Which side chains suit this mixed face of an M67 family peptidase?

The chemical problem here is a patchwork. The site on this target puts greasy side chains and a tyrosine right beside arginines and glutamates, so a binder has to bury oily surface without stranding a charge. An all-greasy face would leave the charges unanswered, and a very polar one would waste the oily patches. The target is an M67 family peptidase from a Thermoproteota archaeon, and the binder is a 63-residue minibinder of three helices. Both the structures and the binding outcomes below were computed from models of the two proteins together; nothing was measured in a lab.

Target sequence: MGPLKVEIPERIIEEILRHAMEEMPREACGLLIGRIESSKVLVRGIHRARNLSESHSLYEVDPRDTYRAIEEAESSGLELIGVYHSHPLGAPVPSKIDEERAIPGLIYLIVSGDGSFKAFRLVGDRFEELEISRCIS
Starting binder sequence: RTIEEEIEELLEKLLEKIKKKSTNSEQSHKRHTKIFMILFRMLRGMSDETAIEALKELIEIAQ

This is the structural model for those sequences.
């Protein structure tokens, strides 16, 4: 079980942060589009989603946005690889609920209001943090 | 029948419509199965009314 790495262009980080600022004080959420390789995940785009939760501490991705993100990815020769969401006033660490709702095989990117961020995947029933590599493209 | 069973039934209808758009390949079937599993798991965390409404709309979109 070697660490899985996540490669994210700076422009995508900036777009996610912009989305998070626009949705405050609610959590922003959306889909990550890219390519999965044996040792790393390459983020190539995002699809912003509506957060259907009325809570400021929870998120629920509108499944209509999930479906559209899948179509967008496939039209570009890519796939849905993960989900992002924001913790506007908290650290970029998953809540217990985030962990309980996680889908095996997807990457979860969490951004904080201060611009910090971390990535995770489910291993068994627990999140494990993934190494992030930023790139300029 | 339960709300969870209704959600599963609607998901099966959605998958069936997606399959009808595909005329071939094991690759298409793997893709449709992946879509189904992701949507199904996401919907389990939602309120029942929201999930059912979204599924009915997706079934129409997937025509």

In the starting model, helix 2 of the binder lay across the site. Its R31 and K34 formed salt bridges with the target's E74 and E79, while I35, I38, L39, M42 and L43 covered I70, L80, T66, I103, L106 and P63. Helix 3 added E57, paired with the target's R64, and L58, set among P63, R64 and Y67. Helix 1 contributed I18, against Y67. This was the first incumbent, and each trial changed the incumbent of the moment.

1. Trial 1 was R41K/A54K. For the binder in complex with the target, the R41K/A54K variant was predicted to be an affinity-reducing change, so the incumbent stayed. R41, on helix 2, had rested against the target's I103, and A54, on helix 3, against P63. The variant's model was too uncertain to say what either lysine touched. My inference is that a long, charged side chain suits the nonpolar surface of P63 less well than a small alanine, but the two mutations were not tested apart.

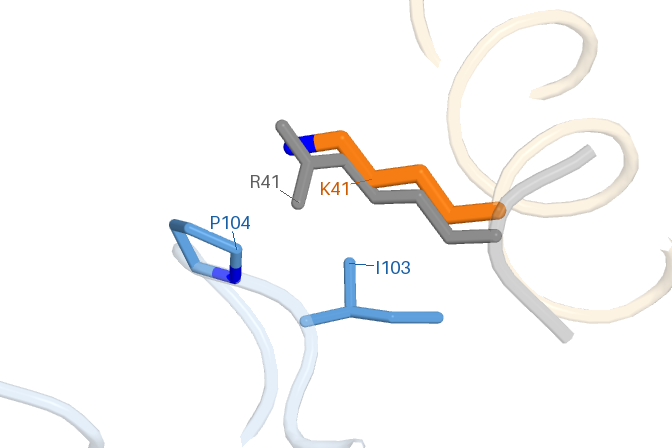
Close-up of R41K with the target's I103 and P104; the old side chain is gray, the new one orange and the target's residues blue. Dashes in these pictures mark polar contacts in a single prediction; the text counts only contacts that most of the models share.

2. Trial 2 was I18L/R41F/L43Y/I61V. The I18L/R41F/L43Y/I61V variant showed poorer predicted binding, and the incumbent stayed. Before the change, I18 on helix 1 met the target's Y67, R41 met I103, L43 on helix 2 met P63, and I61 near the end of helix 3 only grazed R68. None of the replacements could be placed reliably. Tyrosine is bulkier than leucine and may have crowded P63, but with four mutations at once that is a guess, not an assignment.

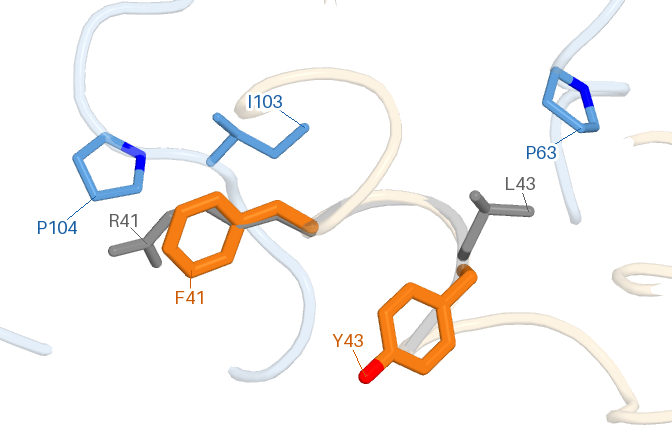
Close-up of R41F and L43Y with the target's P63, I103 and P104.

3. Trial 3 was R31K alone. The effect of R31K on binding was predicted to be null, and the incumbent was kept. R31 sits on helix 2, where it formed a salt bridge with the target's E74 and lay against it. K31 made only a faint contact with E74 in the model. Lysine keeps the positive charge, which may be why the loss of the close pairing cost so little.

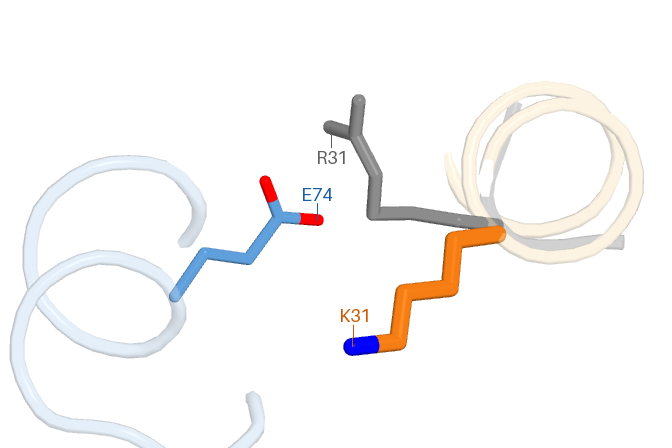
Close-up of R31K with the target's E74.

4. Trial 4 was I35T/L58E. I35T/L58E against the target: unfavorable, by prediction, and the incumbent stayed. I35, on helix 2, had covered the target's I70, and L58, on helix 3, had nestled among P63, R64 and Y67. The new contacts could not be modelled with confidence. Both mutations replaced a greasy side chain with a more polar one. A glutamate might have been expected to like R64, but any such attraction apparently did not repay the lost oily contact.

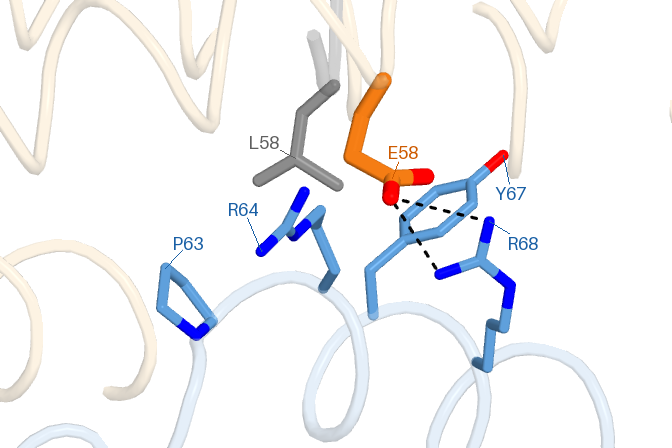
Close-up of L58E with the target's P63, R64, Y67 and R68.

5. Trial 5 was R31S/E57H. Scoring R31S/E57H suggested poorer binding to the target, so the incumbent was unchanged. These two residues had each held a salt bridge: R31 with the target's E74, and E57 on helix 3 with R64. Serine has no charge, and histidine cannot supply the negative charge that R64 had faced. Losing both pairings is the likely reason, though the model gave no dependable view of the new side chains and the trial cannot say which loss mattered more.

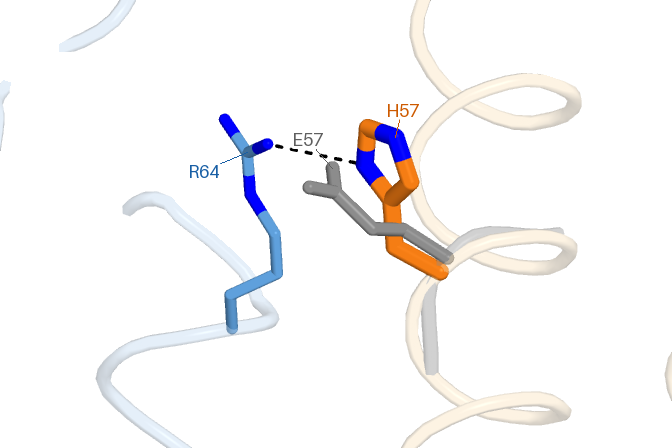
Close-up of E57H with the target's R64.

6. Trial 6 was L39I. For the binder in complex with the target, the L39I variant was predicted to be an affinity-neutral change, and the incumbent stayed. L39, on helix 2, had sat against the target's T66. I39 touched P63 and Y67 as well, and on helix 3, I61 now met R64 and A62 met Y67. Leucine and isoleucine have the same size and greasiness, which probably explains the small effect. The extra contacts did not turn into a predicted gain.

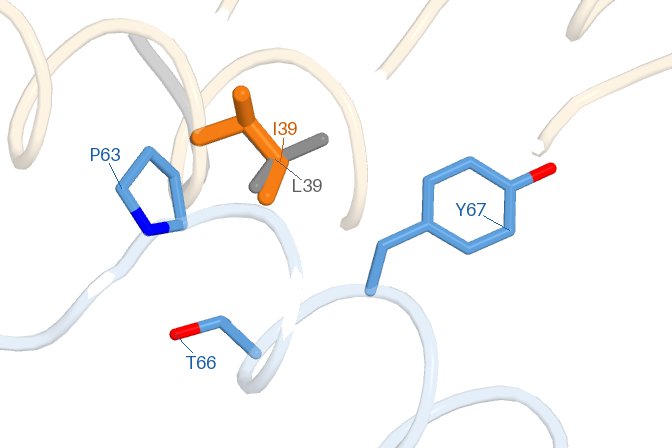
Close-up of L39I with the target's P63, T66 and Y67.

7. Trial 7 was K34Y/I35A/L58N/I61M. The K34Y/I35A/L58N/I61M variant showed poorer predicted binding, and the incumbent was retained. K34, on helix 2, had paired with the target's E79, I35 had covered I70, L58 had filled the space by P63, R64 and Y67, and I61 had only brushed R68. The variant's own contacts were not modelled reliably. Together the mutations removed a charge facing E79 and trimmed greasy surface at 35 and 58, a plausible cause that cannot be narrowed to one position.

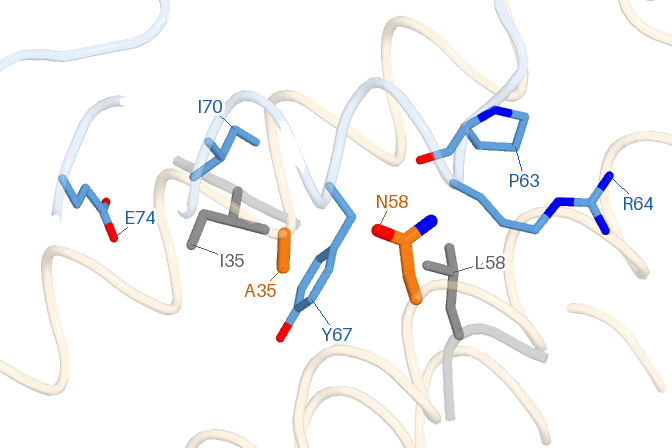
Close-up of L58N and I35A, with the variant laid onto the earlier design's pose, and the target's P63, R64, Y67, I70 and E74.

8. Trial 8 was M42Y/M46I/T50V/E57Q. The effect of M42Y/M46I/T50V/E57Q on binding was predicted to be unfavorable, so the incumbent stayed. M42, on helix 2, had touched the target's T66 and I103. M46, in the loop before helix 3, had covered L52 and P63. T50 had made slight contact with L52, and E57 had paired with R64. No replacement was placed with confidence. Isoleucine is shorter than methionine and may have covered L52 and P63 less well, but the blame cannot be divided among the four.

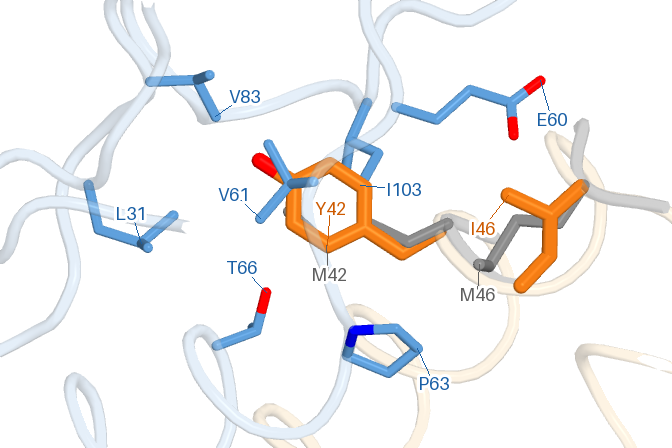
Close-up of M42Y and M46I with the target's L31, E60, V61, P63, T66, V83 and I103.

9. Trial 9 was M46W. M46W against the target: unfavorable, by prediction, and the incumbent held. This was a single mutation, so the result belongs to position 46. The methionine in the loop had lain against the target's L52 and P63. Where the tryptophan went is unclear from the model. Tryptophan is greasy too, so its much larger, rigid ring system is the likelier problem than any lack of oiliness.

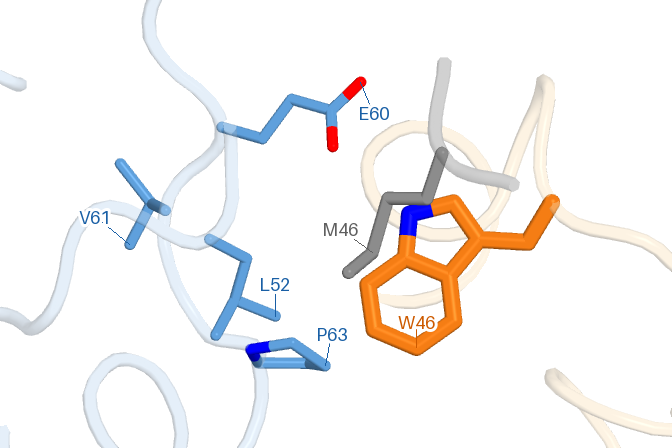
Close-up of M46W with the target's L52, E60, V61 and P63.

10. Trial 10 was E57K. Scoring E57K suggested poorer binding to the target, and the incumbent stayed. Again only one residue changed. E57, on helix 3, had formed a salt bridge with the target's R64. Lysine reverses the charge, setting positive against positive, and repulsion is the natural inference, even though the modelled position of K57 was not trustworthy.

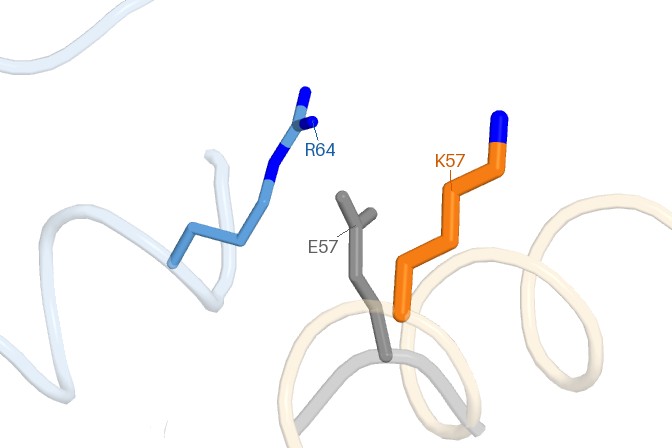
Close-up of E57K with the target's R64.

11. Trial 11 was I61M. For the binder in complex with the target, the I61M variant was predicted to be a strongly affinity-enhancing change, and it became the new incumbent. I61, near the end of helix 3, had only grazed the target's R68. M61 lay against R64, Y67 and R68. Elsewhere K21 gained a hydrogen bond to Y67 and M42 reached V61, while I18 let go of Y67. Methionine is longer and more flexible than isoleucine, which probably let it reach more of this surface. The same mutation had been part of trial 7, where its effect was hidden by three others.

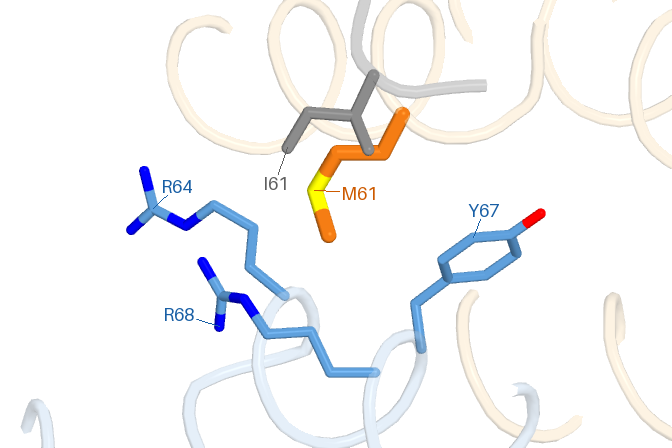
Close-up of I61M with the target's R64, Y67 and R68.

12. Trial 12 was A62I, made on the design carrying M61. The A62I variant showed essentially unchanged predicted binding, and the incumbent stayed. A62, next to last on helix 3, had just met the target's Y67. I62 covered Y67 more fully, and M46 picked up contact with L52. Larger greasy side chains often help on such a surface, but the contacts do not explain why these gains brought no predicted benefit.

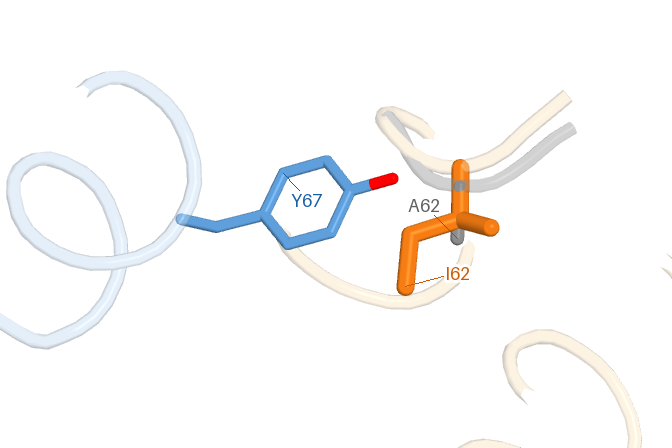
Close-up of A62I with the target's Y67.

13. Trial 13 was L58F. The effect of L58F on binding was predicted to be strongly unfavorable, so the incumbent stayed. L58 sits on helix 3 against the target's P63, R64 and Y67. The model did not settle on a position for F58. Phenylalanine is as oily as the site could ask for, so the inference is about size: its bulkier, rigid ring probably did not fit where leucine did.

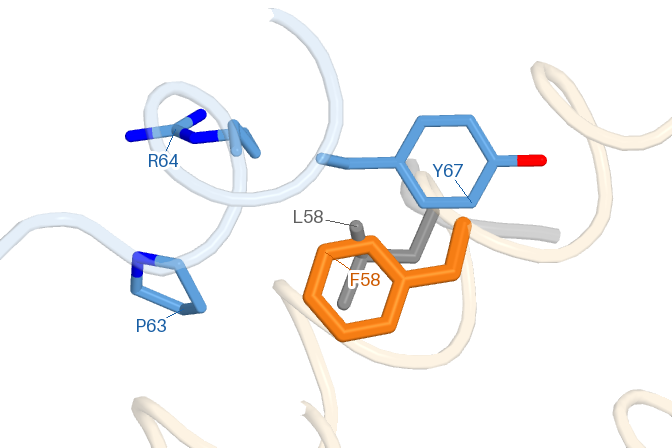
Close-up of L58F with the target's P63, R64 and Y67.

14. Trial 14 was M42Q/A54V. M42Q/A54V against the target: favorable, by prediction, and this pair became the new incumbent. M42 had touched the target's V61, P63, T66 and I103. Q42 kept the first three, gave up I103 and added a hydrogen bond to T66. V54 stayed against R64, as A54 had. On helix 1, L14 and I18 now met Y67 and I18 met I70, while K21 lost its hydrogen bond to Y67 and M61 its contact with R64. Glutamine's ability to hydrogen-bond with the polar T66 may have helped, but the pair was not separated.

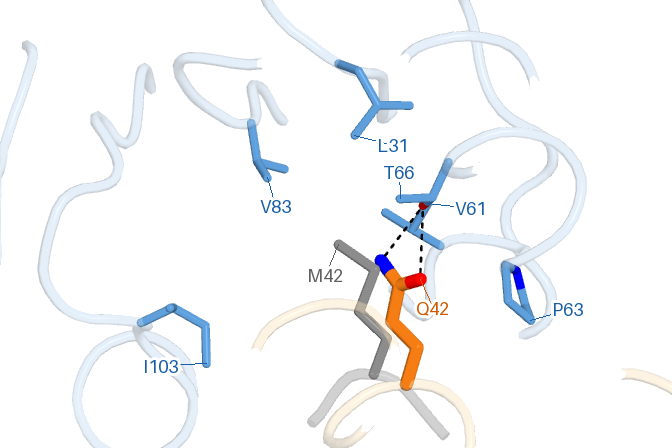
Close-up of M42Q with the target's L31, V61, P63, T66, V83 and I103.

15. Trial 15 was R41D/A62M. Scoring R41D/A62M suggested poorer binding to the target, and the incumbent stayed. R41's side chain had by now formed a hydrogen bond to the backbone of the target's R101 while lying against R101 and I103. D41 kept only a trace of I103. M62 still covered Y67, and M61 regained R64, but L14 and I18 lost their contacts with Y67 and I70. Aspartate is much shorter than arginine, so lost reach is a reasonable inference, with the share due to A62M unknown.

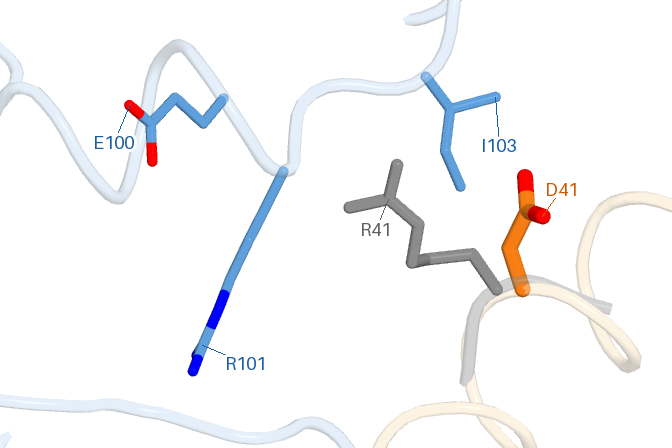
Close-up of R41D with the target's E100, R101 and I103.

16. Trial 16 was R31Y/K34R/R41T/E57Q. For the binder in complex with the target, the R31Y/K34R/R41T/E57Q variant was predicted to be an affinity-neutral change, and the incumbent stayed. Y31 gave up the salt bridge with the target's E74 but touched E79 and L80 and hydrogen-bonded to L80's backbone. R34 kept its salt bridge with E79, added a hydrogen bond to L80's backbone, and traded G105 for L106. T41 made only slight contact with R101 and I103. Q57 swapped its salt bridge with R64 for a hydrogen bond. S22 and T23 lost their contacts with E74. Gains and losses may simply have offset each other.

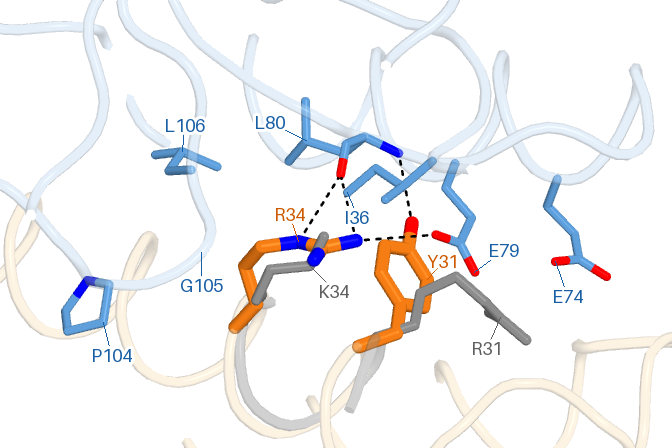
Close-up of K34R and R31Y with the target's I36, E74, E79, L80, P104, G105 and L106.

17. Trial 17 was K34R/R41L/G45Q/L55A, made on the trial 14 design. The K34R/R41L/G45Q/L55A variant showed better predicted binding and became the new incumbent. R34 kept the salt bridge with the target's E79 and hydrogen-bonded to the backbones of L80 and G105. L41 kept I103 but lost R101, which Q45, late in helix 2, picked up with a hydrogen bond to its backbone; G45 had made no steady contact. Position 55 touched nothing before or after. M61 regained R64, while I18 lost I70 and S22 and T23 lost contacts with E74. Arginine can form more hydrogen bonds than lysine, a likely contribution, but the four mutations were not isolated.

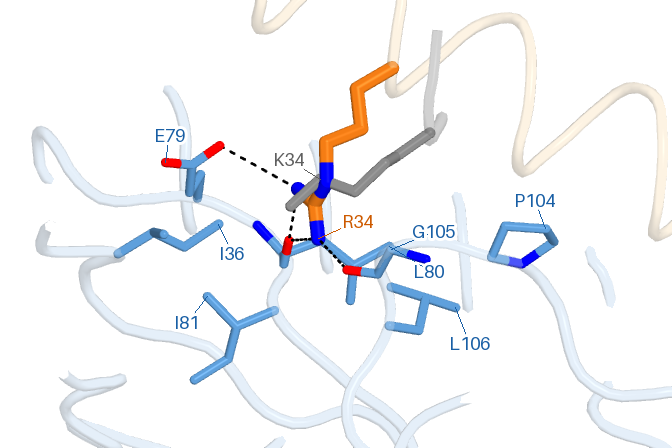
Close-up of K34R with the target's I36, E79, L80, I81, P104, G105 and L106.

The overall best was the trial 17 design, which carries I61M, M42Q, A54V, K34R, R41L, G45Q and L55A. It was predicted to bind far better than the starting design, and its modelled interface was confident.

Final binder sequence: RTIEEEIEELLEKLLEKIKKKSTNSEQSHKRHTRIFMILFLQLRQMSDETAIEVAKELIEMAQ

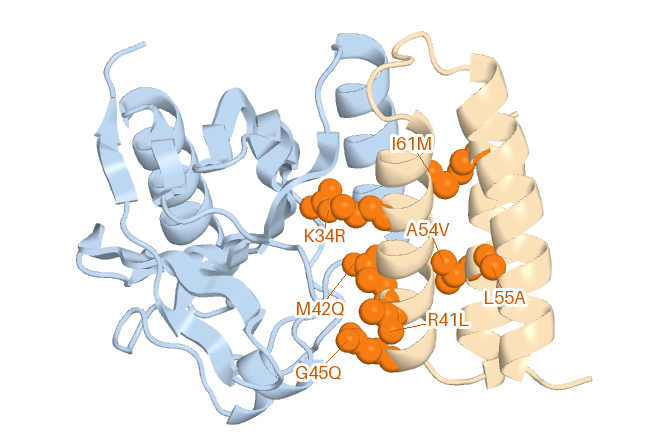
The whole final complex, with the target in pale blue, the binder in pale orange, and the side chains that differ from the start as orange spheres.

So what does this target want? The predictions favor a greasy, well-fitted helix 3 against the target's P63, R64, Y67 and R68. The clearest lessons come from single mutations: methionine at 61 rather than isoleucine, and leucine at 58 rather than phenylalanine. Polar replacements at 58 appeared only in losing combinations. In the loop, methionine at 46 is favored over tryptophan, so bulk alone is not the answer.

Charges should be matched. Position 57 faces the target's R64 and should not be positive; glutamate is the safe choice, while glutamine appeared in one losing and one neutral combination. Position 34 faces E79 and suits lysine or arginine, with arginine part of the final gain. At 31, opposite E74, arginine and lysine were predicted to be equivalent, and tyrosine was tolerated within a neutral group.

On helix 2, greasy residues at 35, 38, 39 and 43 cover I70, L80, I103, L106, T66 and P63. Leucine and isoleucine were interchangeable at 39, position 38 was never tested, and changes at 35 and 43 came only in losing groups. Glutamine at 42 and 45 offers hydrogen bonds to T66 and to R101's backbone, though each arrived with other mutations. Position 41 remains unsettled: leucine was in a winning group, threonine in a neutral one, and lysine, phenylalanine and aspartate in losing ones. Above all, the predictions warn against like charges facing each other and against rigid rings forced into places that leucine or methionine already fills.